# Side-chain swaps in an antibody Fv against DsrE

The target is the bacterial sulfur reduction protein DsrE: MEYPEFLLTLTAHERDSNNVTIAFTMGMKGAQKGYKTELILLSDGVHLAKKGYAETIDIGAPFKPMAELLPAFLEAGGTLKVCGNCMEHNGVKEEDLVEEAEIVSADYVVDAVMNSKRSLQLN

The starting Fv, with each chain numbered sequentially and prefixed H: or L: (target residues are unprefixed): VH: QVQLVQSGAEVKKPGSSVKVSCKASGGSFSKSNISWVRQAPGQGLEYLGEVFNGDDRTNYNKKFKGRVTITADKSTSTAYMELSSLRSEDTAVYYCARTDVTYENLLGGKFYWGQGTMVTVSS VL: DVVMTQSPLSLPVTLGQPASISCRSSQSFPEKIARLTLNWFQQRPGQSPRRLIYKLSRRDSGVPDRFSGSGSGTDFTLKISRVEAEDVGVYYCMQRYWGPYTFGQGTKLEIK

Modelled complex:
């Protein structure tokens, strides 16, 4: 099983828009630098993977809006994962997610944390 | 509607360089990637590299590393591909292709091809 | 480099009959998003390529519903349910997950 070199975890959603923006900015930069980069959404963060949900998040210059960050992260080769138990707890269904998101188990999240080279965890 | 118009056909001697232009109209140039792909006569498609117009970051096929330079000029909405130390096997049609990077079309942004530029390398 | 191997390389088809083109990768796509970078292109005689299928199975704008894409692991398929005269051309798969991005060698579809 391949694990990321640079792992980000994010528990924040729209109410913590600064940390959402920072997580995706760092994820995009990591992927652009050529690191195998993965971002795992946990807790309330699972909402960010819903179709259209993150599009309006914009904390202003000098930061890019999420409407630019999410597609840039993926285009740079970043991968997006979503905790399945957290989805269930938050009432988020698989059909609600952008197609690019992959649902993962708690066991996978532990393995990703334990096997990545470095991680950055934002809340 | 996005259109990509490439510079005209070129005949070059071995050892020289060629610079092909790709002018984009329509859409947001700064939120797009321009890729370069070539096709030798009777052959398939081969990726050379790309430029991310928003930040001028490039990605190259290592087969051409050191010989290919890909750039973009935001003020004219034009991307360029320069191939140096030309050989007869570089004779091909060179295409630019544009992918729009948007939240609405994650990894599936609209994809446009230029008309192609024939580059002939002969002694 | 990841090699994309197409089969067959030449595909003569009777009008109105189905066609199927295989694309096999030299490495297994490790996760869902990697498979979503799998695209199919059509190049009609004398024209630039055009995208038919993106994200493994999504038809691009203006592509008839007789075209479909599918696959998993290392094996991917483009299907045409009923071949029409306008379908003559060369078909390429492409992966955009591993650098450099690579195309299959092409499948030439002809009406016999």

Every structure and binding effect here is computed rather than measured.

## 1. Isoleucine in place of L:Glu31

Does this swap tend to improve or spoil binding?

Result: It spoils predicted binding badly. In CDR-L1, the glutamate forms salt bridges with Lys36 and Lys81, despite lying near Glu38 and Glu102. With isoleucine, the complex cannot be modelled reliably, suggesting that those attractions outweigh the repulsion.

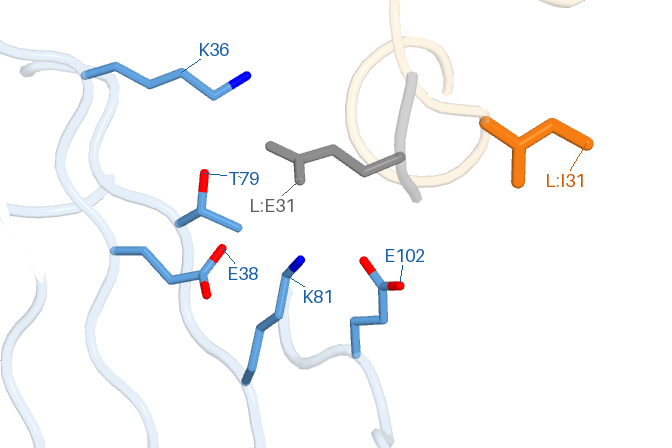
Isoleucine (orange) in place of L:Glu31 (gray), with target residues including Lys36 and Lys81 in blue. Throughout, dashed lines are the polar contacts of just the one model drawn; the text goes by what most predictions agree on, which may be fewer bonds.

## 2. Isoleucine in place of H:Gly54

If this were the only difference from the parent, our best design so far, would binding stay the same?

Result: No, it is predicted to increase. Glycine makes no lasting contact from CDR-H2, whereas isoleucine reaches Met28, Lys64, Glu68 and Ala72, probably burying nonpolar surface that includes the stems of charged side chains. Although H:Arg57 now lies near the similarly charged Lys29, this candidate becomes the parent.

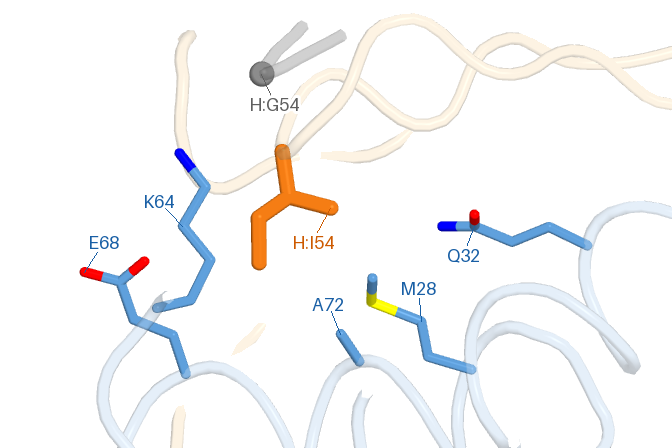
Isoleucine in place of H:Gly54, with Met28, Lys64, Glu68 and Ala72.

## 3. Asparagine in place of H:Tyr103

Does this candidate outperform the parent?

Result: No, its predicted binding is far weaker. This CDR-H3 tyrosine rests against Gly52, Ala54, Glu55, Ala67, Leu70 and Pro71 and hydrogen-bonds to the Ala54 backbone. Small, polar asparagine probably cannot fill that site, and no dependable binding position emerges.

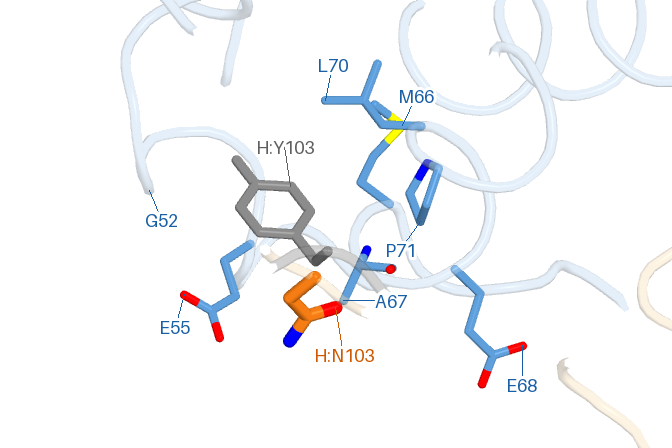
Asparagine in place of H:Tyr103, overlaid on the parent's pose beside Leu70 and Pro71.

## 4. Isoleucine in place of H:Leu107

Does moving a side chain's branch point help or harm binding?

Result: It greatly harms modelled binding. Both isomers touch Leu74, Glu75 and Glu100 from CDR-H3, so local contacts do not explain it. Elsewhere, H:Gly108 gains a backbone hydrogen bond to Glu75 and L:Glu31 pairs with Lys36, but H:Phe52 leaves Gln32 and Ala76, and H:Ile54 leaves Met28. The new shape may disturb how CDR-H2 sits.

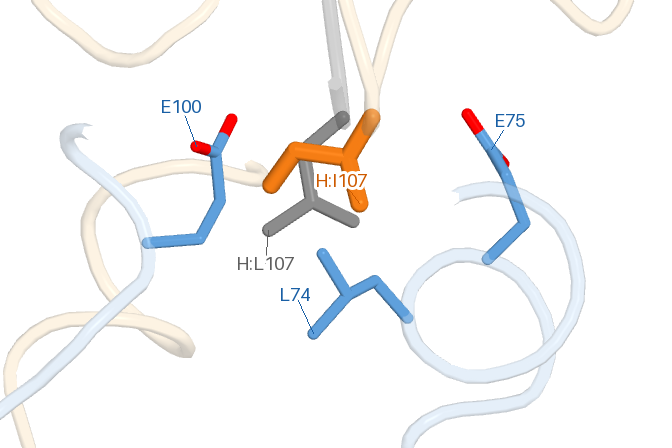
Isoleucine in place of H:Leu107, with Leu74, Glu75 and Glu100.

## 5. Histidine in place of H:Glu104

Would this swap alone leave binding unchanged?

Result: No, predicted binding falls sharply. The CDR-H3 glutamate sits near Glu55, so removing its charge might seem helpful. Yet the histidine candidate cannot be placed with confidence, and the contacts do not tell us why.

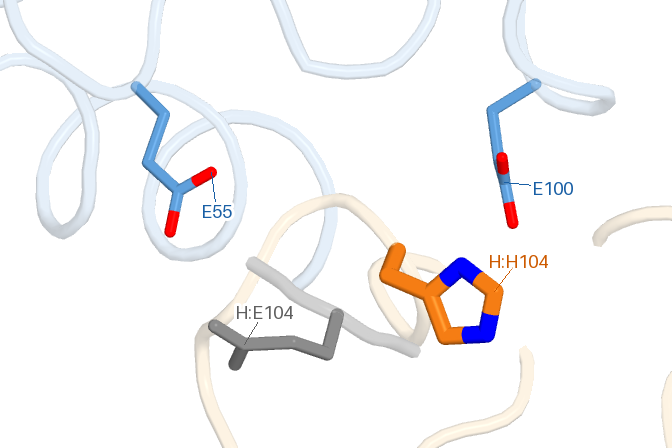
Histidine in place of H:Glu104, overlaid on the parent's pose with Glu55 and Glu100.

## 6. Phenylalanine in place of L:Lys32, lysine in place of L:Ile33

Can we say this pair beats the parent?

Result: No, it is predicted to do far worse. In CDR-L1, phenylalanine trades hydrogen bonds with Glu99 and Glu102 for packing against Glu100, Ala101 and Glu102. The new lysine hydrogen-bonds to Thr79, where isoleucine lay against Thr79 and Glu100. The whole binder shifts, and neither swap can be blamed alone.

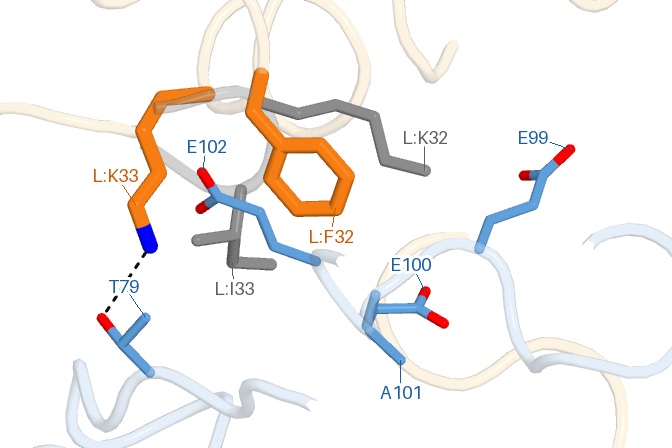
Phenylalanine in place of L:Lys32 and lysine in place of L:Ile33, with Thr79 and Glu99 through Glu102.

## 7. Valine in place of H:Tyr103, tryptophan in place of L:Arg58

Do these swaps improve or spoil binding?

Result: They spoil computed binding severely. Valine lacks the tyrosine's broad ring, and tryptophan cannot reproduce the CDR-L2 arginine's salt bridge to Glu99. Either loss could explain why no trustworthy complex appears.

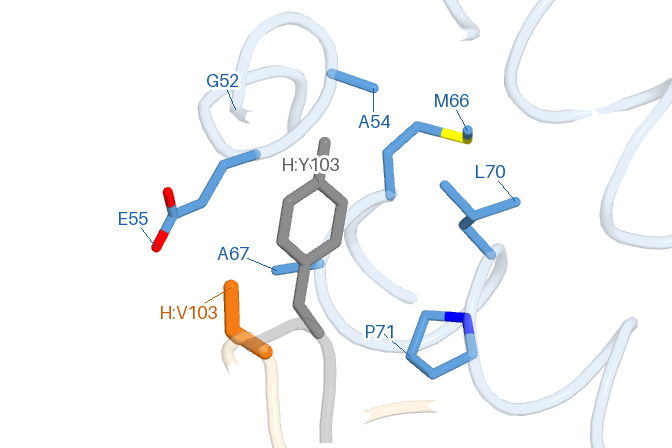
Valine in place of H:Tyr103, overlaid on the parent's pose beside Ala54 and Leu70.

## 8. Isoleucine in place of L:Leu36

With only this difference, would binding hold steady?

Result: No, it is expected to decrease. The CDR-L1 leucine touches Glu99 and Glu100, while isoleucine keeps only Glu100. Nearby, L:Glu31 loses its bridge to Lys81, though it also escapes its acidic neighbours. Branching closer to the backbone may nudge the loop.

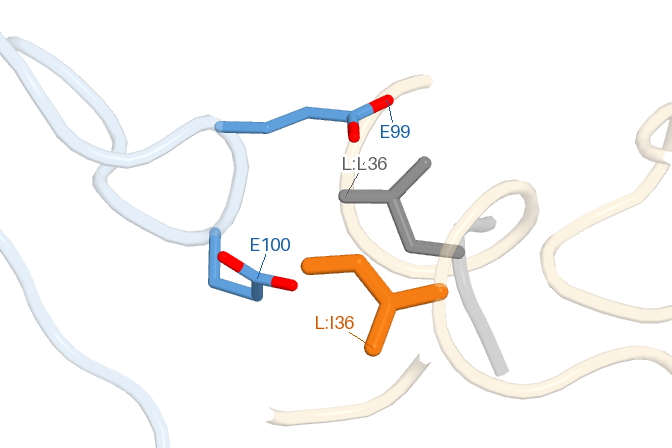
Isoleucine in place of L:Leu36, with Glu99 and Glu100.

## 9. Tyrosine in place of H:Thr99

Does the larger residue outperform the parent's?

Result: No, it underperforms in the prediction. Threonine only grazes Glu75 from CDR-H3. Tyrosine packs against it and adds a hydrogen bond, while the H:Leu107 backbone bonds to Glu100. These gains leave the decline unexplained, though the ring's bulk may carry a cost.

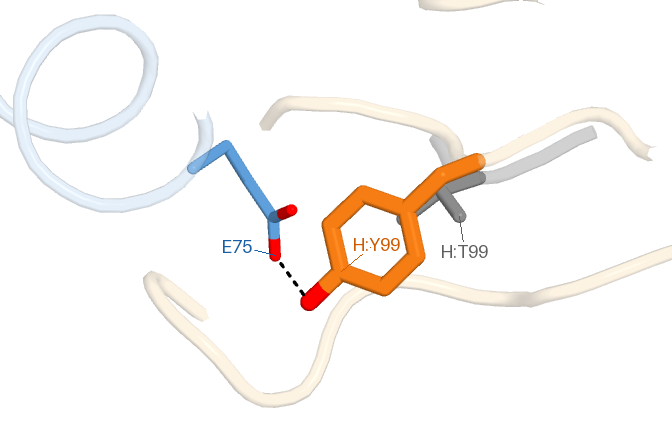
Tyrosine in place of H:Thr99, with Glu75.

## 10. Isoleucine in place of H:Val101, phenylalanine in place of H:Tyr103

Do these conservative swaps strengthen or weaken binding?

Result: They greatly weaken predicted binding. In the parent's CDR-H3, valine fits against Pro71, Ala72 and Glu75, and tyrosine bonds to the Ala54 backbone. The candidate has no convincing placement. Crowding by isoleucine, loss of the hydroxyl, or both could be responsible.

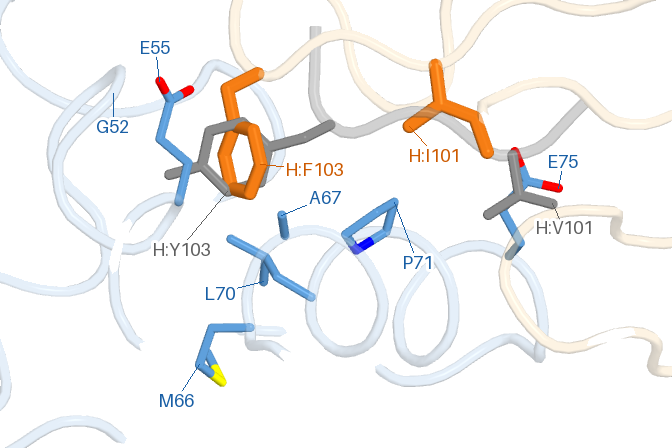
Isoleucine in place of H:Val101 and phenylalanine in place of H:Tyr103, with Pro71 and Glu75.

## 11. Methionine in place of H:Tyr103

Would binding remain the same with this swap alone?

Result: No, computed binding drops steeply. Methionine is hydrophobic, but offers neither a flat ring for Leu70 and Pro71 nor a hydroxyl for the target's backbone. The binding geometry becomes uncertain, suggesting that greasiness is not enough.

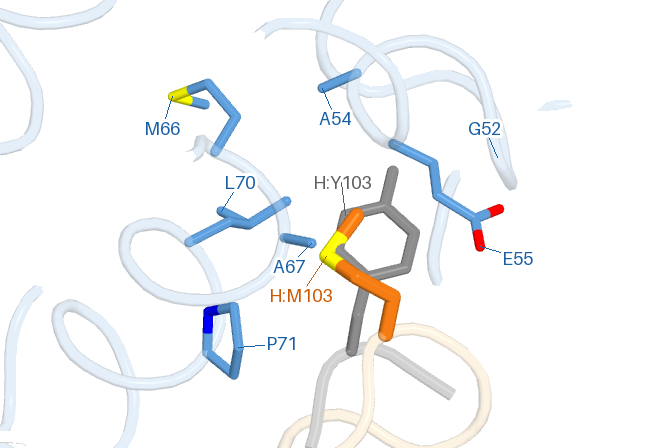
Methionine in place of H:Tyr103, with Ala54, Leu70 and Pro71.

## 12. Valine in place of H:Ile54

Is it fair to say this candidate surpasses the parent?

Result: No, it is predicted to bind less well. One carbon smaller, valine keeps Lys64 but loses Met28, Glu68 and Ala72. H:Phe52 also slips off Gln32, and H:Tyr103 off Pro71. With glycine and valine both trailing isoleucine, reach seems to matter.

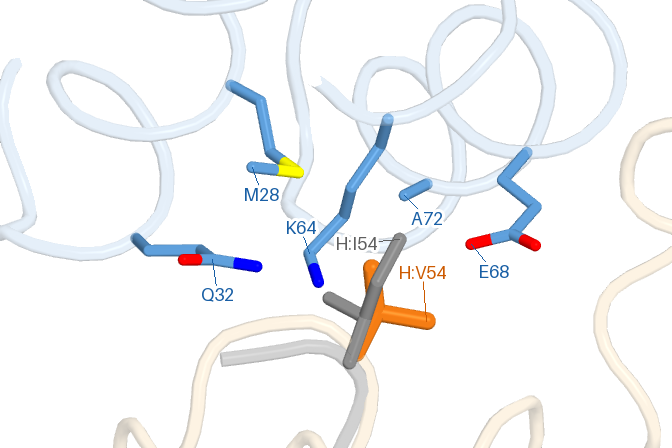
Valine in place of H:Ile54, with Met28, Lys64, Glu68 and Ala72.

## 13. Histidine in place of H:Tyr103

Does a different aromatic ring help or hurt?

Result: It hurts modelled binding badly, leaving no reliable arrangement of the complex. Histidine is smaller and more polar, and probably cannot both cover Leu70 and Pro71 and reach the backbone around Ala54.

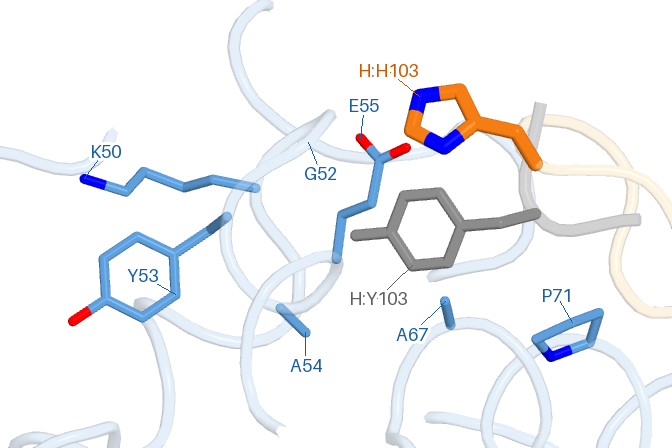
Histidine in place of H:Tyr103, overlaid on the parent's pose beside Ala54 and Pro71.

## 14. Glycine in place of H:Arg57

If nothing else changed, would binding stay level?

Result: No, predicted binding rises greatly. The CDR-H2 arginine leans on Gln32 but holds its positive charge near Lys29 and Lys33. Glycine merely brushes Lys29 and Gln32, so relief of repulsion is a likely reason. Meanwhile, L:Trp98 meets Lys36, L:Glu31 moves clear of Glu102, and H:Tyr103 gives up its Ala54 hydrogen bond. This candidate becomes the parent.

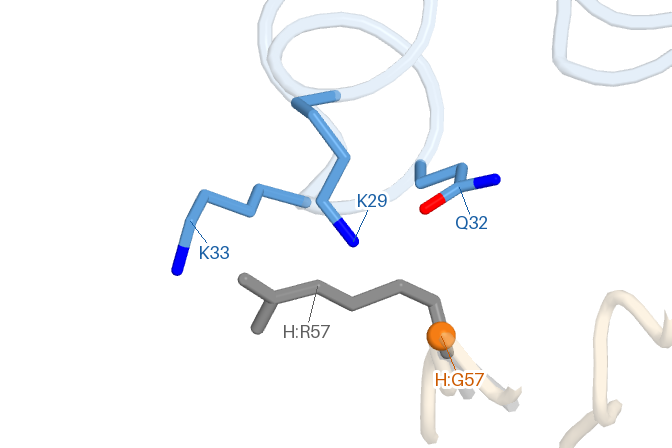
Glycine in place of H:Arg57, with Lys29, Gln32 and Lys33.

## 15. Lysine in place of L:Arg58

Does this candidate bind better than the parent?

Result: No, predicted performance is on par. Arginine forms a salt bridge with Glu99, which lysine scarcely reaches. That bridge seems dispensable, at least while a positive charge remains. The parent keeps its arginine.

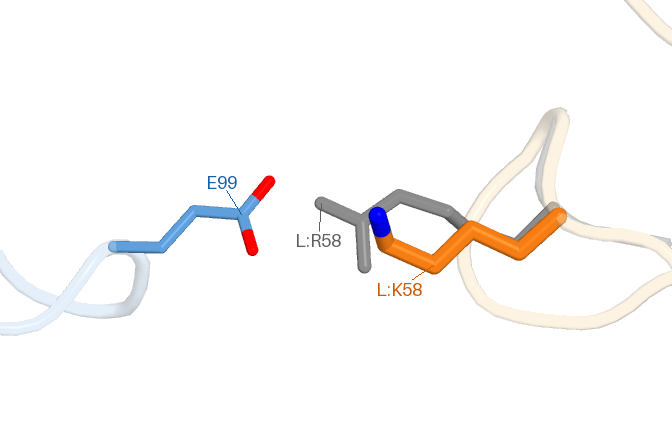
Lysine in place of L:Arg58, with Glu99.

## 16. Glutamine in place of H:Asp55, lysine in place of H:Tyr103

Does this combination tend to improve or spoil binding?

Result: It tends to spoil predicted binding. In CDR-H2, aspartate's salt bridge to Lys29 and hydrogen bond to Gln32 give way to glutamine touching Met28 and bonding through its backbone to Lys29. Lysine pairs with Glu55 but forfeits the tyrosine's packing and its bond to the Gly52 backbone. The new contacts may partly compensate, but we cannot separate the swaps' effects.

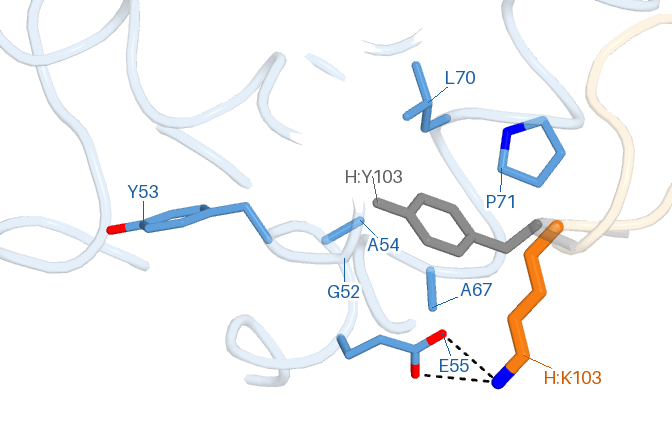
Lysine in place of H:Tyr103, with Gly52, Glu55 and Pro71.

## 17. Arginines in place of L:Thr37 and L:Gly99

Would binding be the same with just these differences?

Result: No, it is expected to increase. The CDR-L1 threonine has no stable contact, and the CDR-L3 glycine only skims Gly34. L:Arg37 hydrogen-bonds to the backbones of Leu74 and Gly78 and rests on Gly77, while L:Arg99 bonds to the Ala76 backbone.

A target helix ends here, and its exposed carbonyls plausibly suit long, positive donors. Other contacts rearrange too: H:Asn59 bonds to the Gln32 backbone, and L:Trp98 moves from Lys36 to Glu2. Both swaps are carried forward, and neither can take sole credit.

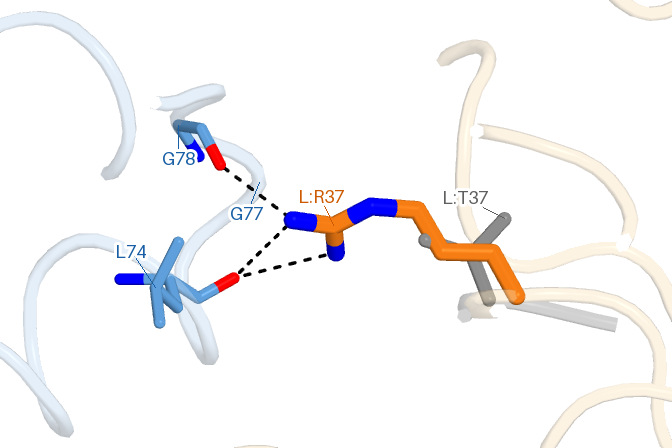
Arginine in place of L:Thr37, with Leu74, Gly77 and Gly78.

## What does DsrE want from a binder?

The best design in the series is: VH: QVQLVQSGAEVKKPGSSVKVSCKASGGSFSKSNISWVRQAPGQGLEYLGEVFNIDDGTNYNKKFKGRVTITADKSTSTAYMELSSLRSEDTAVYYCARTDVTYENLLGGKFYWGQGTMVTVSS VL: DVVMTQSPLSLPVTLGQPASISCRSSQSFPEKIARLRLNWFQQRPGQSPRRLIYKLSRRDSGVPDRFSGSGSGTDFTLKISRVEAEDVGVYYCMQRYWRPYTFGQGTKLEIK

It carries H:Ile54, H:Gly57, L:Arg37 and L:Arg99. Its interface is modelled with confidence, and its predicted binding is far better than the start's.

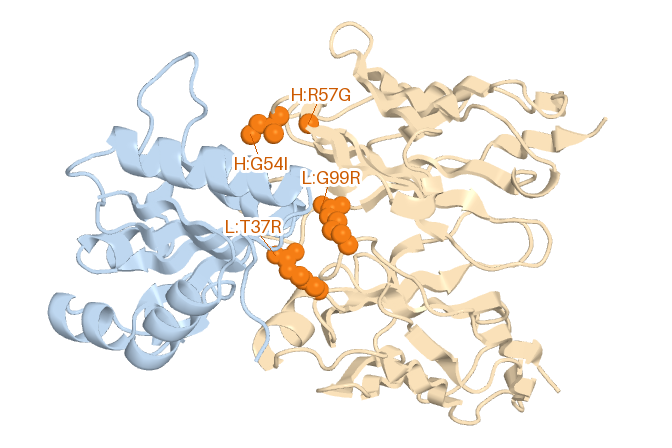
The final complex, with the target pale blue, the binder pale orange and the changed side chains as orange spheres.

The predictions favor a closely fitted CDR-H3 against the helix running through Leu70, Pro71, Leu74 and Glu75. H:Tyr103 supplies a broad ring and bonds to the target's backbone, flanked by nonpolar H:Val101, H:Leu106 and H:Leu107. In CDR-H2, they favor a hydrophobic side chain with the reach of H:Ile54, and the small, uncharged H:Gly57 near the target's lysines.

On the light chain, they favor keeping acidic L:Glu31, with L:Lys32, L:Lys55 and L:Arg58 facing the acidic loop around Glu99, L:Arg96 facing Glu75, and the added arginine pair at the helix end.

They argue against replacing H:Tyr103, positive charge beside Lys29 and Lys33, isoleucine in place of H:Leu107 or L:Leu36, tyrosine in place of H:Thr99, and histidine in place of H:Glu104.